Editing a minibinder against a NUDIX domain-containing protein

Target sequence: MSDLIKVGAGVVIIKDGMTLLAKRQGSHAEGCYGSLGGHVEFGESPLDAVKREAREELGIEIGNIVFVSCTNMRKYGKHYIDISFVAEILSGEPTILEPHKIESFGWFPLDNLPSPLFEPVRIALEAVKTGNRYFEVTDL

Starting binder: DAELEALAAEVKASGDIEAVLNAMDDETLRRLYHQLRRRDPDSLVAGLIRIVLMRRSGGKPPFPDDQ

In silico complex, binder last:
């Protein structure tokens, strides 16, 4: 049953010219550097989803959230609509709370990012730089 | 350009580009944005200016011709 399109919500944290990236494990795109996020659940907005995921994954509260991109994401053998935001940490110290999904995390300069990036993160950062807000990925 | 040189000096003295940008008024940020984009259409600093302006407007796109 793989015909349903899901909605994903992601958030890129930017502070002092750095971004917080987490190395993915235990799922698709394992080994790629991603941001915070997950599926939007029934009854939840994308904004609520990224706030919830930040708490669940790293134990932080985020705020000053702005929308940066919407992507028709056909990649990794999946089809979903990705809604991405940029935010700041309001409180809490990042701590891995989901070690089966996150191998490690770190702060990386925006002008010297690690490779490989999880595609939704690469796109969100491209949207920040260019102001383009809608993206098509055809690499299904 | 005098405004770009002033930005570079302020960032060097502060070490915190986001603090420097957040201290500027919208008019100055808009001038810097256009100067940076003329030099480099993929300017990261111009992108950060966009984010500052979006936060001040409650999420509204600050430049009408790019989206």
């Amino acid at each position: 049953m793989s015909d349903l399109i899901k909605v994903g919500a992601g958030v890129v944290i930017i502070k002092d010219g750095m971004t917080l990236l987490a190395k993915r494990q235990g799922s698709h795109a394992e080994g790629c550097y991603g941001s915070l996020g997950g599926h939007v659940e029934f009854g939840e907005s994308p904004l609520d989803a990224v706030k919830r995921e930040a708490r669940e994954e790293l134990g932080i509260e985020i705020g000053n959230i702005v929308f940066v991109s919407c992507t028709n994401m056909r990649k990794y053998g999946k089809h979903y609509i990705d809604i991405s935001f940029v935010a700041e940490i309001l409180s809490g110290e990042p701590t891995i709370l989901e070690p089966h999904k996150i191998e490690s995390f770190g702060w990386f300069p925006l002008d010297n990012l690690p490779s490989p990036l999880f595609e939704p993160v690469r796109i969100a950062l491209e949207a920040v730089k260019t102001g383009n807000r809608y993206f098509e990925v055809t690499d299904l | 350009d005098a405004e770009l040189e002033a930005l570079a000096a302020e960032v060097k003295a502060s070490g915190d580009i986001e603090a420097v940008l957040n201290a500027m008024d919208d008019e100055t940020l808009r001038r810097l944005y256009h100067q940076l984009r003329r030099r480099d259409p993929d300017s990261l600093v111009a992108g950060l200016i966009r984010i500052v302006l979006m936060r001040r407007s409650g999420g509204k796109p600050p430049f009408p011709d790019d989206q």

Nothing here was measured: every structure and every effect on binding is a computed prediction.

Can you estimate whether R to M at binder position 55 improves, impairs or maintains binding?

Prediction: Likely impairs it, and badly. In the starting design, R55 on helix 4 forms a salt bridge with target E88 and a hydrogen bond to the backbone of target N64. Methionine can make neither, which may explain why the candidate has no reliable binding pose. The starting design remains the running best.

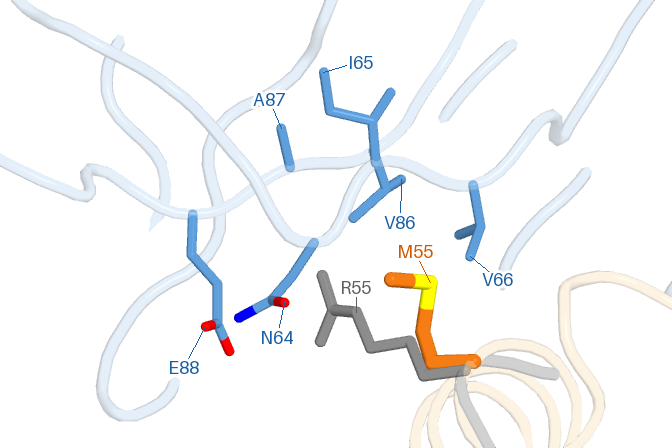
R to M at 55, overlaid on the earlier pose near target N64 and E88, with the old side chain gray, the new one orange and target residues blue. These views use one predicted model apiece and draw its polar contacts as dashes; only those that persist from model to model count as bonds in the text.

Do I to K at position 17 and D to R at position 42 together leave binding intact?

Prediction: Yes, and they improve it. The binder's loop residue D42 only grazed target K129 and T130, whereas R42 forms a salt bridge with target E126, despite the positive K129 nearby. Position 17 has no steady contact before or after. Elsewhere, binder R37 gains a hydrogen bond to the target's T130 backbone and binder I51 reaches target V86, while binder E18 loses touch with target K15. The salt bridge is a plausible cause, but the edits are not separated. Both enter the running best.

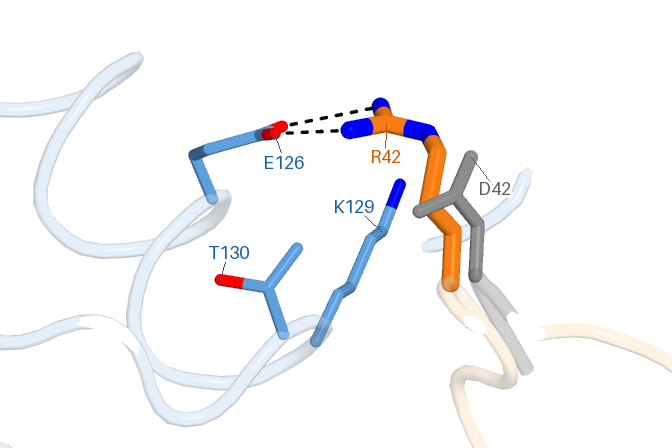
D to R at 42, with target E126, K129 and T130.

Would I to L at position 51 help or hurt the interaction with the target?

Prediction: Hurt. From helix 4, binder I51 rests against target V66, V86 and V128. Leucine keeps the last two but trades V66 for I14. Both side chains are hydrophobic and equal in size, so this patch seems to prefer isoleucine's shape, branched close to the backbone. I51 stays.

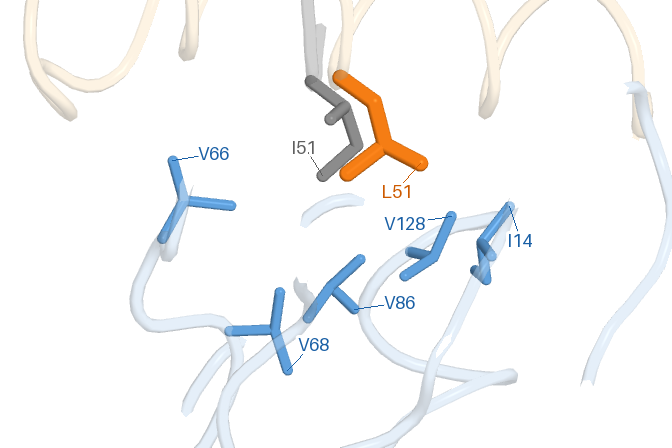
I to L at 51, with target I14, V66, V86 and V128.

Tighter or looser binding after R to L at position 50?

Prediction: Much looser. Binder R50, also on helix 4, donates a hydrogen bond to the backbone of target V128 and lies against target G131. Leucine is shorter and has no side-chain donor, a likely reason that no convincing complex emerges. The edit is dropped.

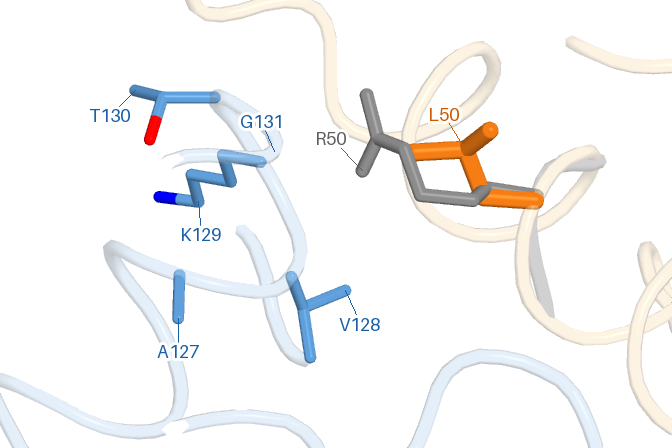
R to L at 50, overlaid on the earlier pose near target V128 and G131.

Do R to I at position 42 and Q to A at position 67 improve, impair or maintain binding?

Prediction: Likely impair it severely. Isoleucine cannot continue the salt bridge to target E126. The binder's terminal Q67 bonds to target G131 and R133 through its backbone, which alanine retains in principle. That makes position 42 the likelier culprit, though the pair leaves this open. The pose becomes uncertain, and neither edit is kept.

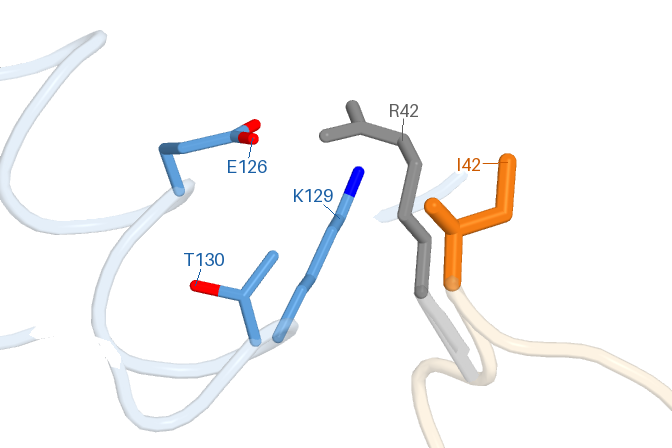
R to I at 42, overlaid on the earlier pose near target E126 and K129.

Is binding intact after E to W at position 18 and L to K at position 44?

Prediction: No, it is greatly impaired. Binder E18 on helix 2 sits near target D16, and binder L44 on helix 4 touches target L110. The edits put a bulky ring beside a polar loop and a charge into a hydrophobic contact. Either could account for the lack of a dependable pose, and both are discarded.

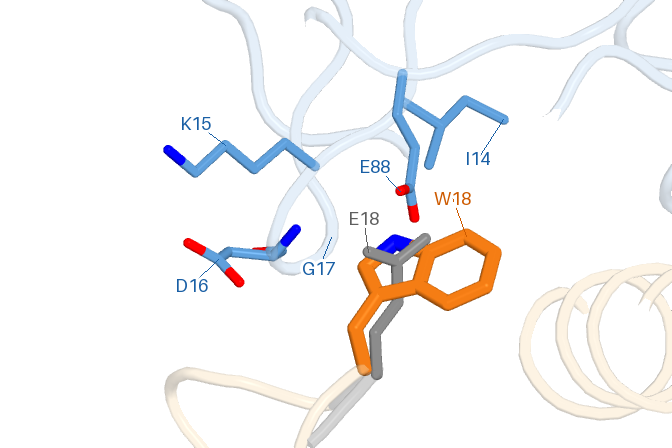
E to W at 18, overlaid on the earlier pose near target K15, D16 and G17.

Would E to Q at position 18 with R to T at position 42 help or hurt?

Prediction: Hurt, by a wide margin. Glutamine removes the binder's negative charge near target D16 with little change in shape, while threonine gives up the salt bridge to target E126. The candidate cannot be placed with confidence, and the blame cannot be divided. The running best is unchanged.

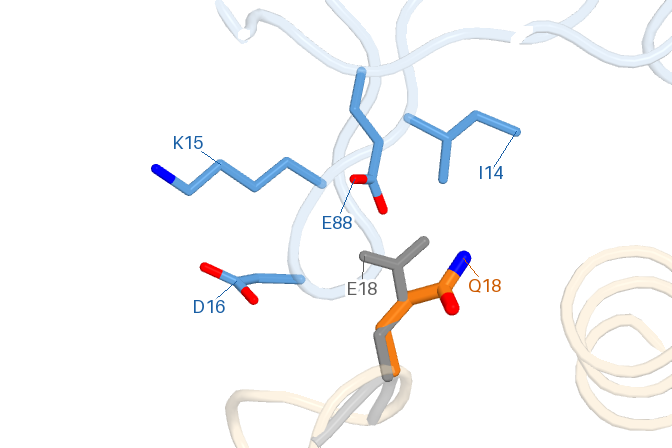
E to Q at 18, overlaid on the earlier pose near target K15 and D16.

Tighter or looser after R to M at position 42 alone?

Prediction: Far looser. Methionine offers much of arginine's reach without its charge, and no well-defined pose remains. This single edit suggests that the running best relies on pairing with target E126, which also fits the isoleucine and threonine candidates. R42 stays.

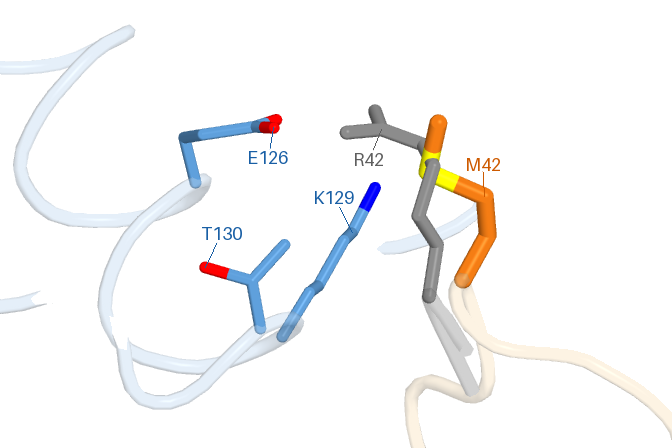
R to M at 42, overlaid on the earlier pose near target E126, K129 and T130.

Can you estimate whether E to R at position 18 improves, impairs or maintains binding?

Prediction: Likely impairs it greatly. Binder E18 lies close to the equally negative target D16, so reversing its charge might seem attractive. Yet the arginine candidate finds no credible pose. That contact does not explain the result, and the edit is set aside.

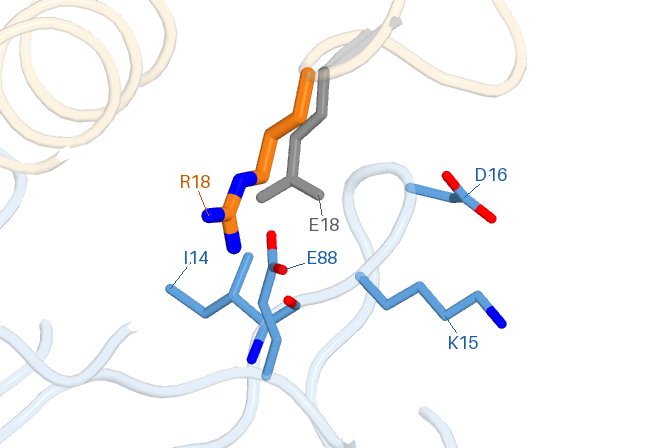
E to R at 18, overlaid on the earlier pose near target K15, D16 and E88.

Does E to K at position 18 leave binding intact?

Prediction: No, it impairs binding heavily. Lysine has a smaller charged tip than arginine but also leaves the pose unresolved. Binder position 18 may need an acid despite target D16, perhaps because a carboxylate can accept hydrogen bonds from that loop's backbone. The running best stands.

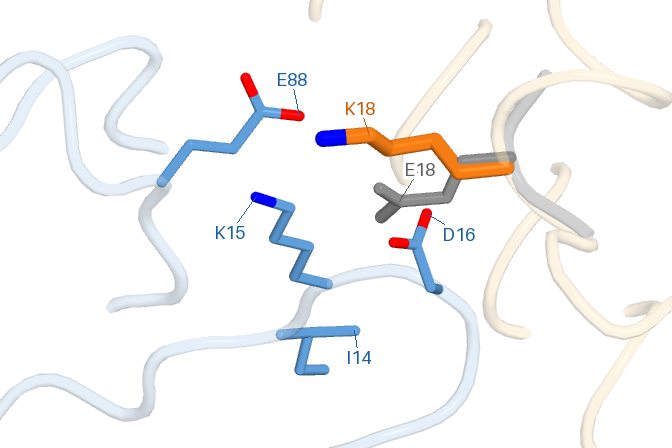
E to K at 18, overlaid on the earlier pose near target K15, D16 and E88.

Would G to N at position 15 with R to Y at position 50 help or hurt?

Prediction: Hurt considerably. The binder's G15 only brushes target D16, although replacing a loop glycine can restrict the backbone. Tyrosine's rigid ring may be unable to reproduce the hydrogen bond from binder R50 to target V128. No trustworthy pose results, echoing leucine at 50, but either edit could contribute. Neither is kept.

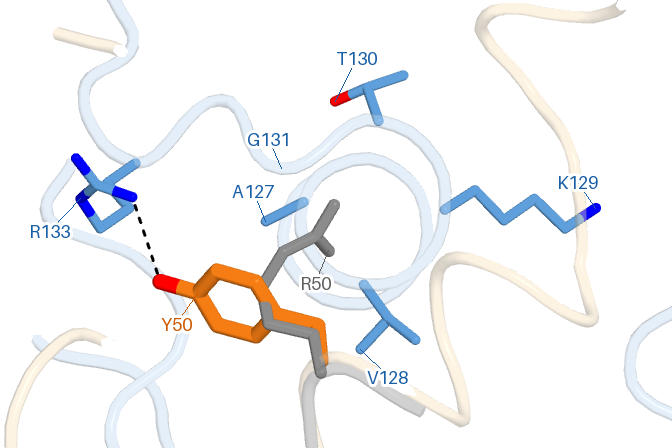
R to Y at 50, with target V128, G131 and R133.

Tighter or looser binding after M to A at position 54?

Prediction: Much looser. Binder M54 extends from helix 4 to cover target V66. Alanine is probably too short to preserve that hydrophobic contact, and the candidate has no assured placement on the target. M54 stays.

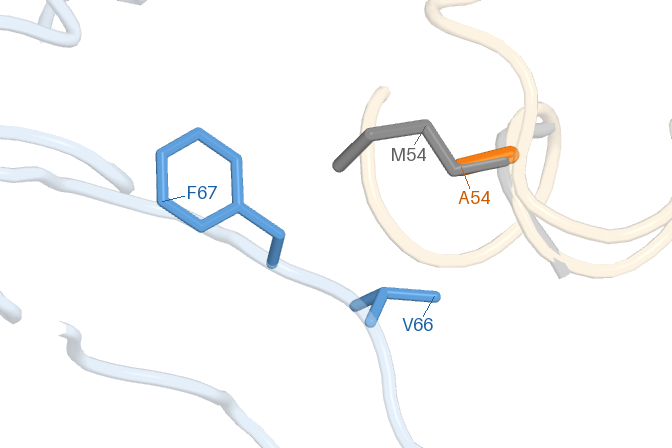
M to A at 54, overlaid on the earlier pose near target V66 and F67.

Does D to L at position 66 improve, impair or maintain binding?

Prediction: Likely maintains it. In the binder's tail, D66 scarcely meets target G131, while L66 settles against target N132. This peripheral contact with a polar loop apparently adds little, so the edit is not carried forward.

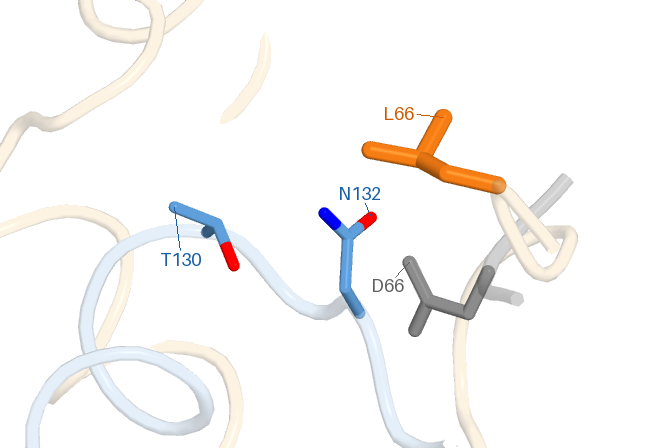
D to L at 66, with the old binder overlaid on the new pose near target T130 and N132.

Do P to W at position 41 and M to R at position 54 leave binding intact?

Prediction: No, they impair it sharply. Binder P41 skims target K129 and T130, and tryptophan adds bulk while removing proline's constraint on the loop. Arginine at 54 brings a charge to the hydrophobic target V66. Either could explain why the pose is in doubt, and both are dropped.

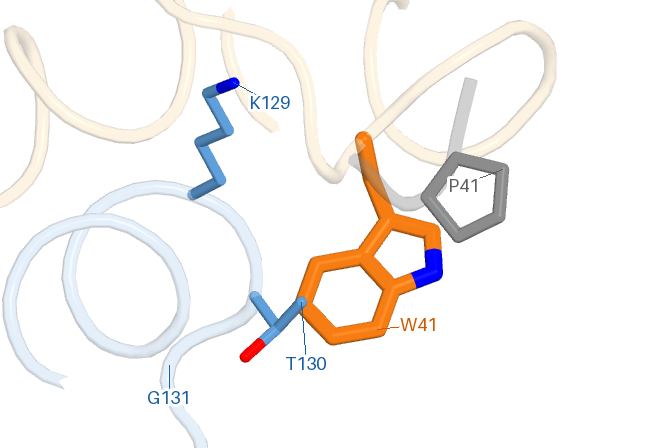
P to W at 41, overlaid on the earlier pose near target K129, T130 and G131.

Would D to K at position 16 with V to M at position 20 help or hurt?

Prediction: Help. The binder's D16 sat against the target's D16, acid against acid. Lysine makes only glancing contact there but removes the like-charge pairing, and binder E18 regains contact with target K15. Position 20 on helix 2 has no steady target contact in either form. Relief of repulsion is a reasonable inference, though neither edit is tested alone. Both join the running best.

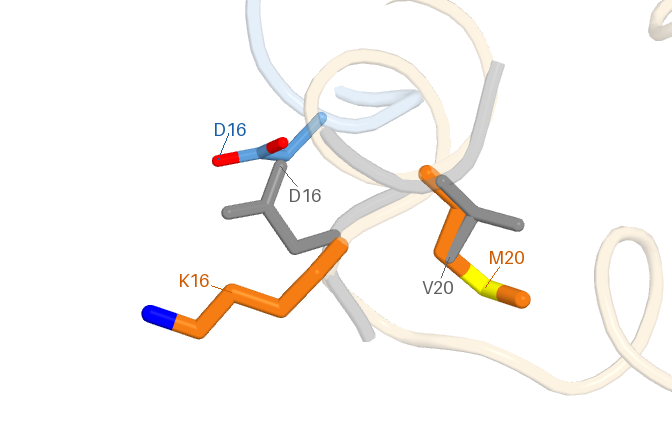
D to K at 16 and V to M at 20, with target D16.

Tighter or looser binding after E to D at position 18?

Prediction: Tighter. In the running best, binder E18 touches target K15 and D16 and hydrogen bonds to the backbone of target D16 and G17. Aspartate gives up K15 and G17 but keeps the bond to the D16 backbone and adds one from its own backbone to that residue. Binder K17 now also touches target D16 and bonds to it through its backbone. The shorter acid seems to let helix 2 settle against this loop, outweighing the nearby negative charges of target D16 and E88. The edit is kept.

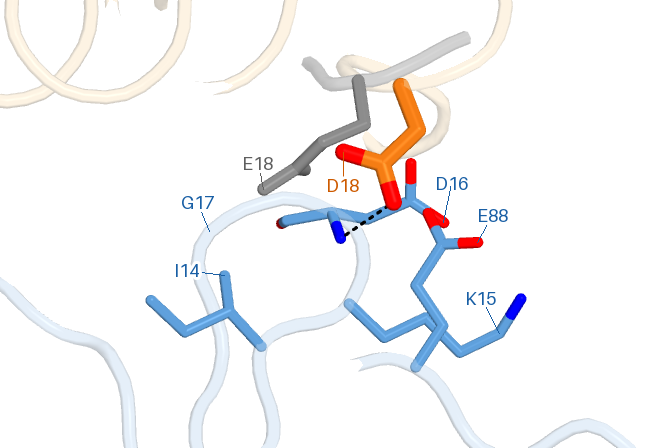
E to D at 18, with target K15, D16, G17 and E88.

This candidate is the overall best, with a confidently modelled interface and predicted binding far better than at the start. It carries D to K at 16, I to K at 17, E to D at 18, V to M at 20 and D to R at 42.

Final binder: DAELEALAAEVKASGKKDAMLNAMDDETLRRLYHQLRRRDPRSLVAGLIRIVLMRRSGGKPPFPDDQ

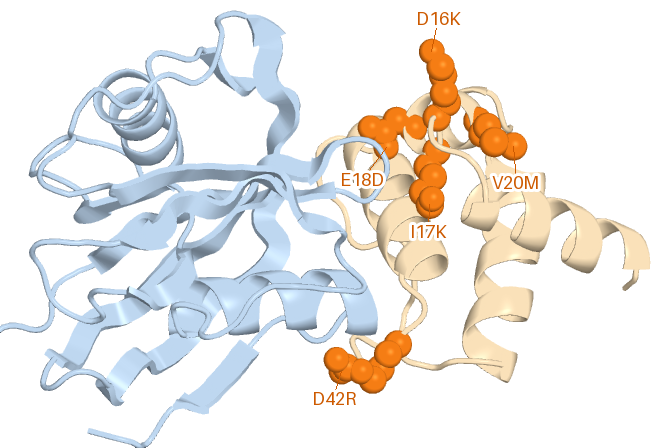
The final complex, with the target pale blue, the binder pale orange and side chains that differ from the start as orange spheres.

For this target, the predictions favor a hydrophobic center flanked by arginines. At the center, they favor isoleucine at binder position 51 against target V86 and a long nonpolar side chain at 54 against target V66. Binder L44 covers target L110, though it is never edited alone. Around these, they favor arginine at 42 for target E126, at 50 for the target's V128 backbone, and at 55 for target E88 and the N64 backbone.

Beside target D16, the predictions favor a short acid at binder position 18 and, less certainly, lysine in place of the acid at 16. They argue against making the three arginines nonpolar, shrinking M54, swapping I51 for leucine, or putting a positive charge at 18 merely because a target acid is near.